Residue replacements in a minibinder against a protein-L-isoaspartate O-methyltransferase

The target, the protein-L-isoaspartate O-methyltransferase of Uliginosibacterium, has this sequence: MDFEQARVNMIKQQIQPWNVLSTQVLDSLALVKRERFVPEDKRSLAFAEIQMPIGKGQCMLEPKIEARILQALAMKGNESVLEIGSGSGYMAALLAAHAEWVRTLEIDADLARQAQANLDHASVSNVIVIEADGTGGHPERAPYDVIVASGAVRSVPQAWLDQLKPGGKLFAFVGTAPVLAACLITKQADGSTRSETIFESDVPSLAVCTPADRAFVL

The starting design, a 63-residue helical minibinder, has this sequence: MPFTEEEIKELERLAKEAPDPEIRKMAREILQAADTPNADDEEVKKLYKRFKELKKRAEEEQQ

Here is the predicted structure of the unmutated complex.
């Protein structure tokens, strides 16, 4: 398979038609090699619009969904980012192309090791993967400019909102399957939050320890 | 927390920008160890001390 041709086809035929207009986002999708983050035996499907299985009952988000998240965040390059749910490390790599520094949490030890290995192989140097339960966020390095949950939650934990800087943004899929709201939450200068639904989708539950934060697996 | 904000930012810079890939990798490993839940501060400080020794040796070998 010609991975570069498949990548161009993904961007032009799958992602742009789904209202992804940001050249910054499209450039990062061309730069970050998605096939390096999929299981070796499934690399021929790396650019398909599927929820790619990565082991442990977990999946990657579909490429168009990842692109829409990046576009909604509209990062400037100087952000401190927390991602919850590293998975394969691919979304962390995309975030890192748009941000100053990314910390990404993964509760499963094997997935965390694989995610860091994938990031190292892809030469992504401004990301660290931390094996941890993401329910409480990551207060050690709070506050963050951006927080991204890379899977669905029943509700947004207050700890994540508390760990946003004023003016910071949080992205999460919220609700109960099969119709989850893709929410962009902005923390205002007075500490209040404003939520906006960007689109609706059915995505896998975020793997965290607290059952109340899972969208449907409990 | 074994590191100040200033020290963390320097480690982040080195992980991203150090010319020596061993220095980049070790800076990342220190950041991960410091951020691990229930981290042993003394073990992280020992790792940091070894990191500084590695940097010093690399600089001396370039003479």
């Amino acid at each position: 398979m010609d991975f570069e041709q498949a990548r161009v086809n993904m961007i032009k035929q799958q992602i742009q038609p789904w209202n992804v207009l940001s050249t910054q986002v499209l450039d990062s999708l061309a730069l970050v090699k998605r096939e390096r983050f999929v299981p070796e035996d499934k690399r021929s499907l790396a650019f398909a619009e599927i929820q790619m299985p990565i082991g442990k009952g977990q999946c990657m988000l579909e490429p168009k969904i990842e692109a829409r998240i990046l576009q909604a965040l509209a990062m400037k390059g100087n952000e401190s980012v927390l991602e919850i749910g590293s998975g394969s490390g691919y979304m962390a790599a995309l975030l890192a192309a748009h941000a100053e520094w990314v910390r990404t949490l993964e509760i499963d030890a094997d997935l965390a090791r694989q995610a860091q290995a994938n990031l190292d192989h892809a030469s992504v140097s401004n990301v660290i993967v931390i094996e941890a339960d993401g329910t409480g966020g990551h207060p050690e390095r709070a506050p963050y400019d951006v927080i991204v949950a890379s899977g669905a939650v029943r509700s947004v934990p207050q700890a994540w909102l508390d760990q946003l800087k004023p003016g910071g943004k949080l992205f999460a899929f919220v609700g109960t399957a099969p119709v989850l709201a893709a929410c962009l939450i902005t923390k205002q200068a007075d500490g209040s939050t404003r939520s906006e639904t960007i689109f609706e989708s059915d995505v896998p539950s975020l793997a965290v320890c607290t059952p109340a934060d899972r969208a449907f697996v409990l | 927390m074994p590191f100040t904000e200033e020290e963390i930012k320097e480690l982040e810079r080195l992980a991203k920008e150090a010319p020596d890939p061993e220095i980049r990798k070790m800076a990342r490993e220190i950041l991960q160890a410091a951020d691990t839940p229930n981290a042993d501060d003394e073990e992280v400080k020992k790792l940091y001390k070894r990191f500084k020794e590695l940097k010093k040796r690399a600089e001396e070998e370039q003479q």

The site centres on target strands bearing Trp101, Arg103 and Ile128 to Ile130. Gln116, Asp120, Asn126, His138 and Arg141 flank them, and the binder's first two helices lie against this surface. All structures here are predicted, and every effect reflects a computed assessment of the interface, not a measurement. Each design modifies the template, the best binder so far, initially the starting design. Replacements always refer to the binder.

1. The variant with isoleucine 8 to arginine, glutamate 12 to tyrosine, arginine 28 to phenylalanine and leucine 31 to isoleucine is predicted to bind far less avidly than the template. No reliable pose emerges, so only the old contacts offer clues. The replacements remove the salt bridges from Glu12 to target Arg103 and from Arg28 to target Asp120, and may crowd a positive charge against target Arg141.

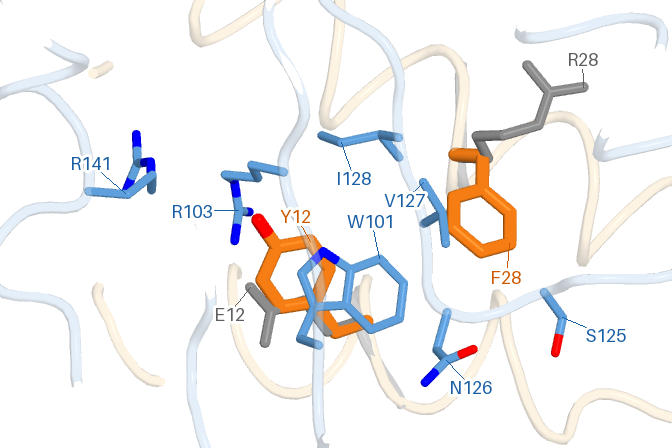
Phe28 and Tyr12 overlaid on the template pose near target Trp101, Arg103 and Ile128, with old side chains gray, new ones orange and target residues blue. Here and below, any dashes link polar atoms that lie close in one sampled model; the discussion ignores those that don't recur across predictions.

2. Introduced together, isoleucine 8 to leucine, glutamate 12 to serine, lysine 16 to alanine and leucine 31 to glutamate severely impair predicted binding. The binder's placement becomes uncertain. Leu31 rests on target Trp101 and Ile128 in the template, a nonpolar setting that probably disfavors a carboxylate, and serine is likely too short to replace Glu12.

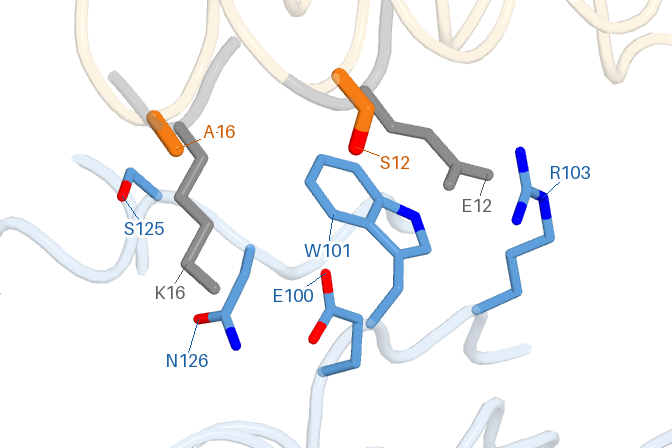
Ala16 and Ser12 overlaid on the template pose near target Trp101, Arg103 and Asn126.

3. For isoleucine 8 to valine, glutamate 12 to glutamine, arginine 28 to histidine and glutamine 32 to serine, the computed effect is strongly unfavorable. The model finds no convincing pose. Gln12 retains glutamate's shape without its charge, while Ser32 may fall short of Gln32's hydrogen-bond partners, target Gln116 and the Val129 backbone.

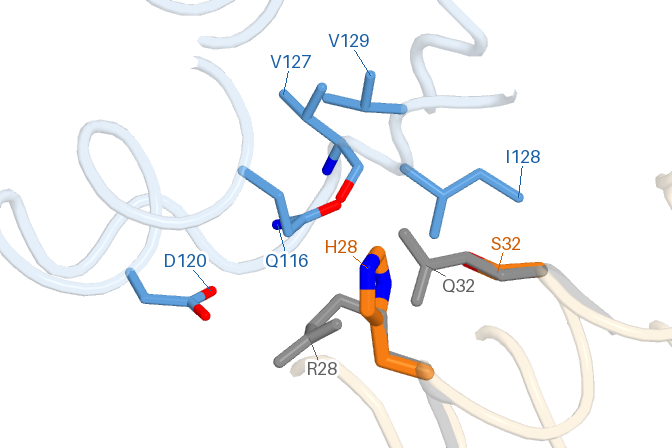
Ser32 and His28 overlaid on the template pose near target Gln116, Asp120 and Val129.

4. With isoleucine 8 to asparagine, alanine 15 to leucine, arginine 28 to valine and aspartate 35 to glycine, predicted affinity falls sharply. The complex is poorly defined. Glycine cannot reproduce the salt bridges from Asp35, on the second helix, to target Arg103 and Arg141, and leucine may be too bulky where Ala15 meets target Trp101.

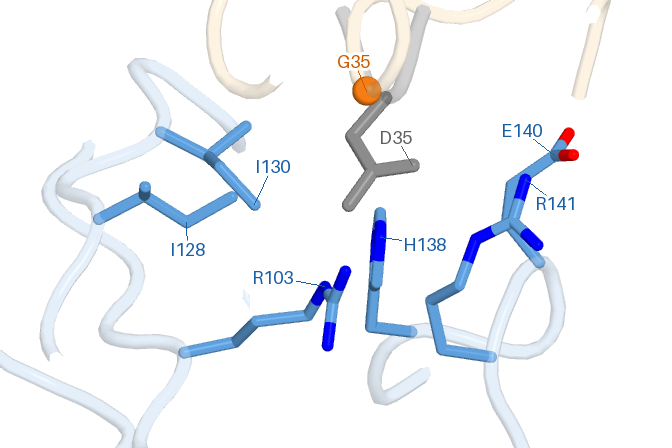
Gly35 overlaid on the template pose near target Arg103, His138 and Arg141.

5. Carrying glutamate 12 to isoleucine and lysine 16 to glutamate, the binder is expected to bind much less readily. Just these first-helix changes leave it without a dependable pose. Ile12 cannot pair with target Arg103, and the charge reversal at 16, which touches target Asn126 in the template, may add to the cost.

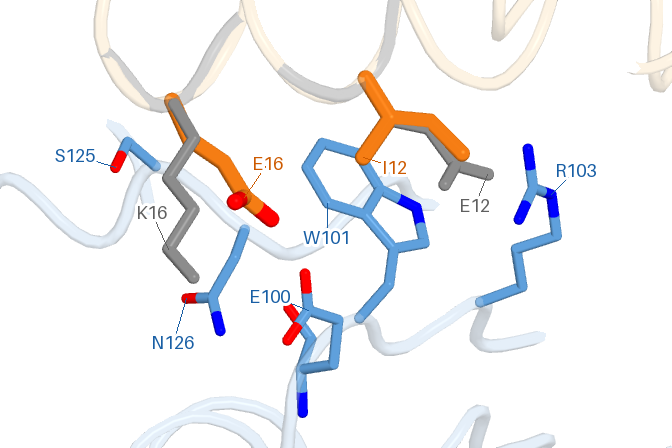
Glu16 and Ile12 overlaid on the template pose near target Glu100, Arg103 and Asn126.

6. The variant with isoleucine 8 to methionine, glutamate 12 to lysine, arginine 28 to tyrosine and threonine 36 to valine is predicted to bind far more weakly. Its position on the target is unresolved. Loop residue Thr36 only grazes target Ile130 in the template, so repulsion between Lys12 and target Arg103 seems a likelier cause.

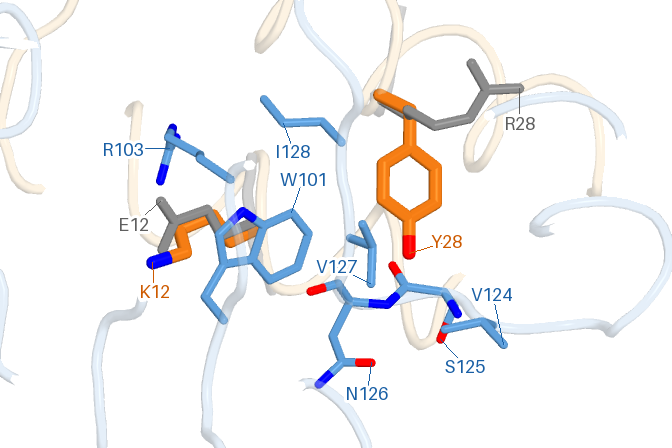
Tyr28 and Lys12 overlaid on the template pose near target Trp101, Arg103 and Ile128.

7. When combined, methionine 1 to isoleucine, glutamate 12 to glutamine, alanine 15 to leucine and arginine 28 to histidine greatly impair modelled binding. No trustworthy pose results. Met1's contact with target Arg141 is altered, and the other replacements repeat those of designs 3 and 4, so their individual costs remain unknown.

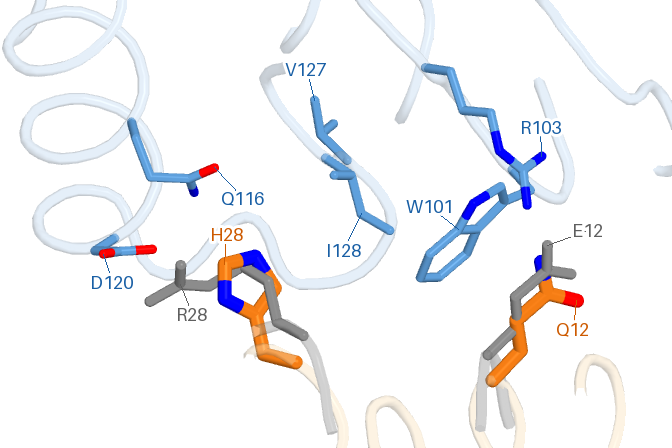
His28 and Gln12 with target Trp101, Arg103, Asp120 and Ile128.

8. The expected effect of methionine 1 to lysine, glutamate 12 to lysine, leucine 31 to alanine and aspartate 35 to asparagine is highly unfavorable. The binder has no settled placement. It loses both acidic partners of target Arg103 and most of Leu31's nonpolar surface, plausibly weakening charge pairing and packing at once.

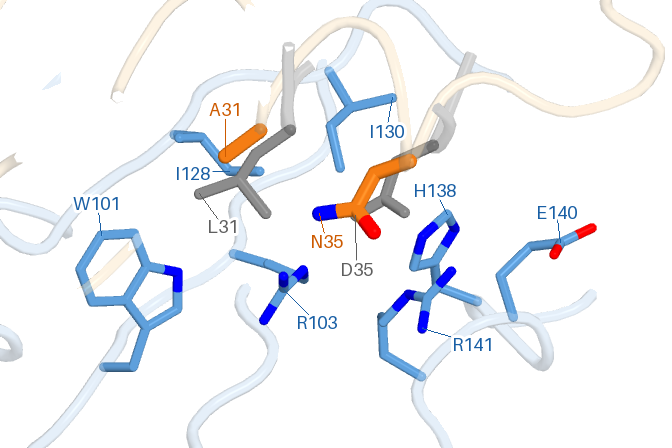
Asn35 and Ala31 overlaid on the template pose near target Arg103, Ile128 and Arg141.

9. With isoleucine 8 to valine and arginine 28 to lysine, predicted affinity rises. Val8 still lies against target Arg141. Lys28 keeps the salt bridge to target Asp120 and the contact with Ile128, and trades Gln116 for contact with Ser125 and a hydrogen bond to the Val124 backbone. That bond may outweigh the loss of packing by binder Leu31 and Gln32 on target Ile128, although neither replacement is tested alone. This design becomes the template.

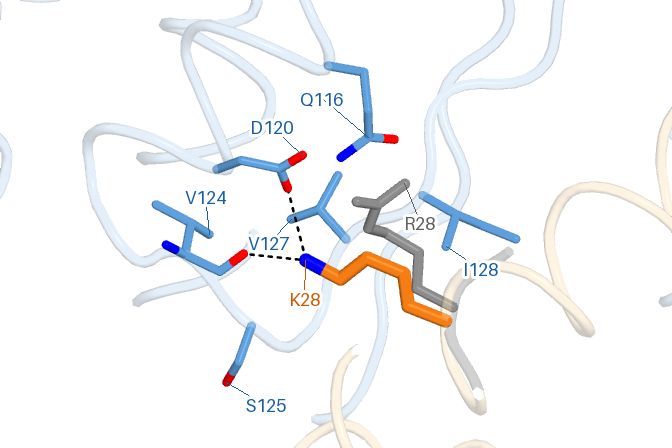
Arginine 28 to lysine, with target Asp120, Val124, Ser125 and Ile128.

10. Bearing glutamate 12 to leucine, lysine 16 to histidine, glutamine 32 to alanine and aspartate 35 to glutamate, the binder is predicted to bind less readily than the new template. Leu12 still touches target Trp101 but cannot bridge to Arg103, and Ala32 forfeits the hydrogen bonds to target Gln116 and Val129. Binder residues 15, 16 and 31 all leave Trp101. These losses apparently outweigh new hydrogen bonds from His16 to target Ser125 and from Glu35 to target His138.

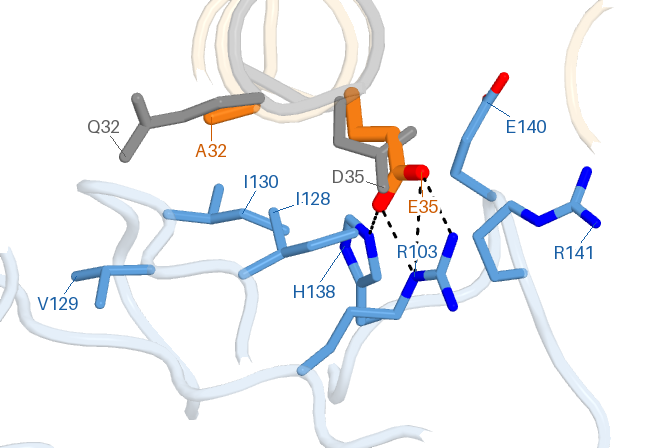
Glu35 and Ala32 with target Arg103, Val129, His138 and Arg141.

11. The variant with glutamate 12 to arginine, lysine 16 to arginine, lysine 28 to glutamate and aspartate 35 to tyrosine is predicted to bind much less avidly. It adopts a different pose, in which Arg12 pairs with target Asp120 and Glu28 with target Arg103 and Arg141. The reversed charges have exchanged partners, suggesting that electrostatics helps orient the binder.

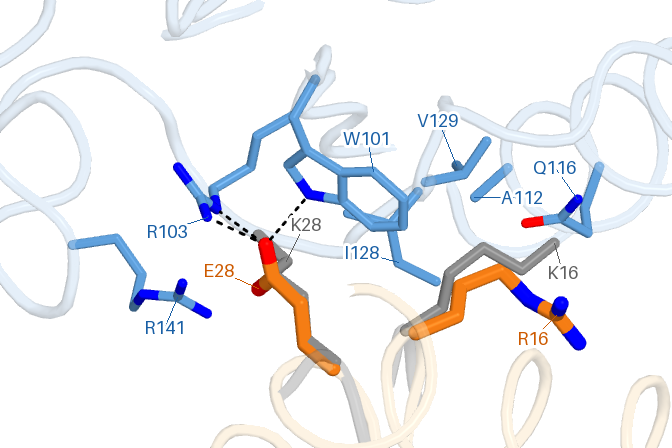
Glu28 and Arg16, with the old binder overlaid on the new pose, near target Arg103, Ala112, Val129 and Arg141.

12. Introducing valine 8 to isoleucine, lysine 25 to glutamine, lysine 28 to arginine and aspartate 35 to tyrosine greatly impairs predicted binding. Positions 8 and 28 revert to their starting residues and contacts, and position 25 makes no lasting contact. Tyr35 lies against target Ile130, His138, Glu140 and Arg141 but forms no salt bridge. The missing charge probably adds to the cost of the reversions, even though binder Glu5 and Glu12 now pair with Arg141.

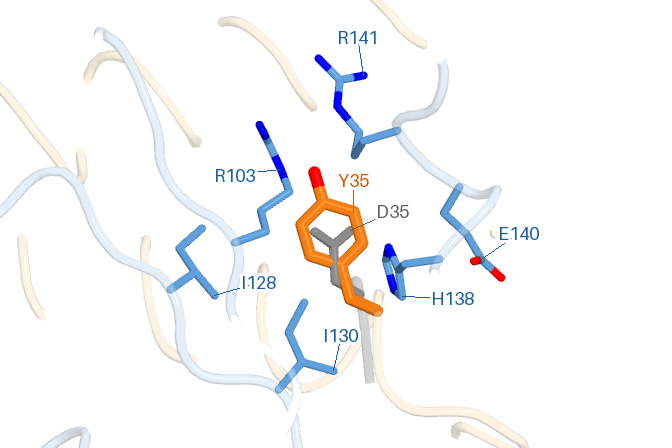
Aspartate 35 to tyrosine, with target Arg103, Ile130, His138 and Arg141.

13. For leucine 31 to tyrosine, glutamine 32 to glutamate, aspartate 35 to glycine and proline 37 to glutamine, the modelled effect is very unfavorable. No credible pose is found. Gly35 again removes a carboxylate, Glu32 cannot donate a hydrogen bond to the target Val129 backbone, and the loop loses the proline that rests on target Ala132.

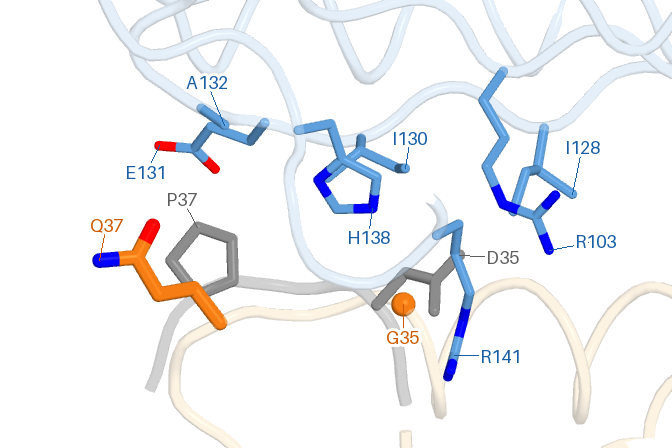
Gly35 and Gln37 overlaid on the template pose near target Arg103, Ala132 and Arg141.

14. With glutamate 17 to phenylalanine, lysine 28 to histidine, aspartate 35 to glutamate and lysine 45 to arginine, predicted affinity increases. The longer Glu35 keeps the salt bridge to target Arg103 and hydrogen-bonds to His138, while binder Glu5 takes over the pairing with Arg141. His28 touches only target Ile128, giving up Asp120, and Leu31 shifts from Trp101 to Ile128. Positions 17 and 45 make no persistent target contact. The rearranged charge network may explain the gain, but design 10 shows similar contacts, so Glu35 is no guarantee. This design becomes the template.

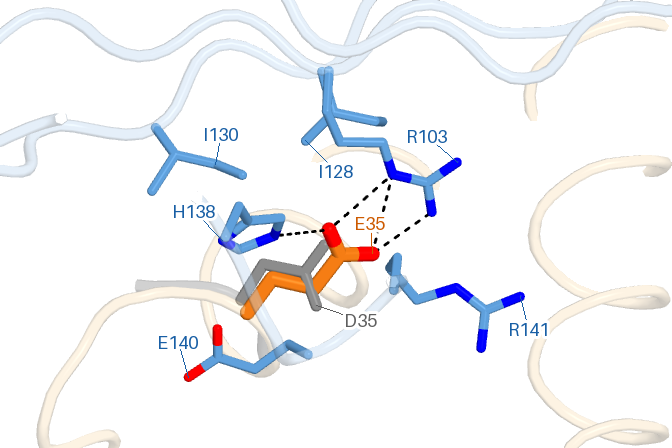
Aspartate 35 to glutamate, with target Arg103, His138 and Arg141.

15. Given methionine 1 to phenylalanine, glutamate 12 to phenylalanine, alanine 15 to arginine and glutamate 35 to glutamine, the binder is expected to bind far less readily. Its pose cannot be assigned with confidence. As in design 8, target Arg103 loses both acidic partners, and Arg15 may crowd target Trp101.

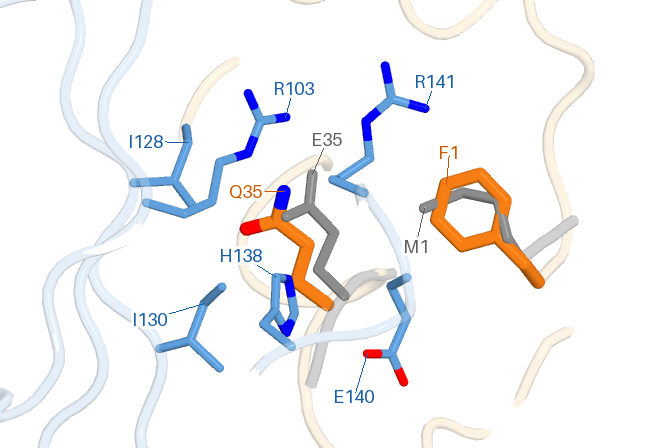
Gln35 and Phe1 overlaid on the template pose near target Arg103, His138 and Arg141.

Design 14 is the best overall, with a confidently modelled interface and far better predicted binding than the start. It carries Val8, Phe17, His28, Glu35 and Arg45 in this sequence: MPFTEEEVKELERLAKFAPDPEIRKMAHEILQAAETPNADDEEVRKLYKRFKELKKRAEEEQQ

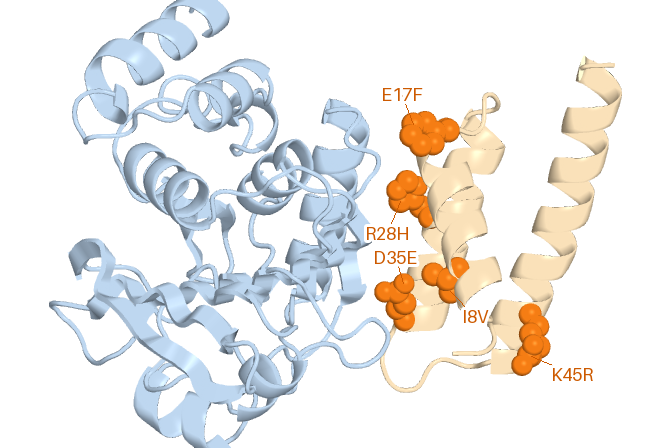
The final complex, with the target pale blue, the binder pale orange and side chains that differ from the start as orange spheres.

The predictions favor, above all, acidic binder residues facing the target's arginines: Glu12 and a glutamate or aspartate at 35 for Arg103, with Glu5 or Asp35 for Arg141. Every design that removes the acid at 12 or 35 fares worse, although always alongside other changes.

Around these charges, the favored designs keep a small Ala15 and Lys16 against target Trp101, valine at 8 against Arg141, Leu31 on the nonpolar Trp101 and Ile128 patch, Gln32 hydrogen-bonded to Gln116 and the Val129 backbone, and Pro37 on Ala132. Position 28 accommodates lysine or histidine beside target Ile128, so its salt bridge to Asp120 appears dispensable. The predictions chiefly argue against neutral or positive side chains at 12 and 35, and more tentatively against bulk at 15, an acid at 28 and replacement of Leu31 or Gln32.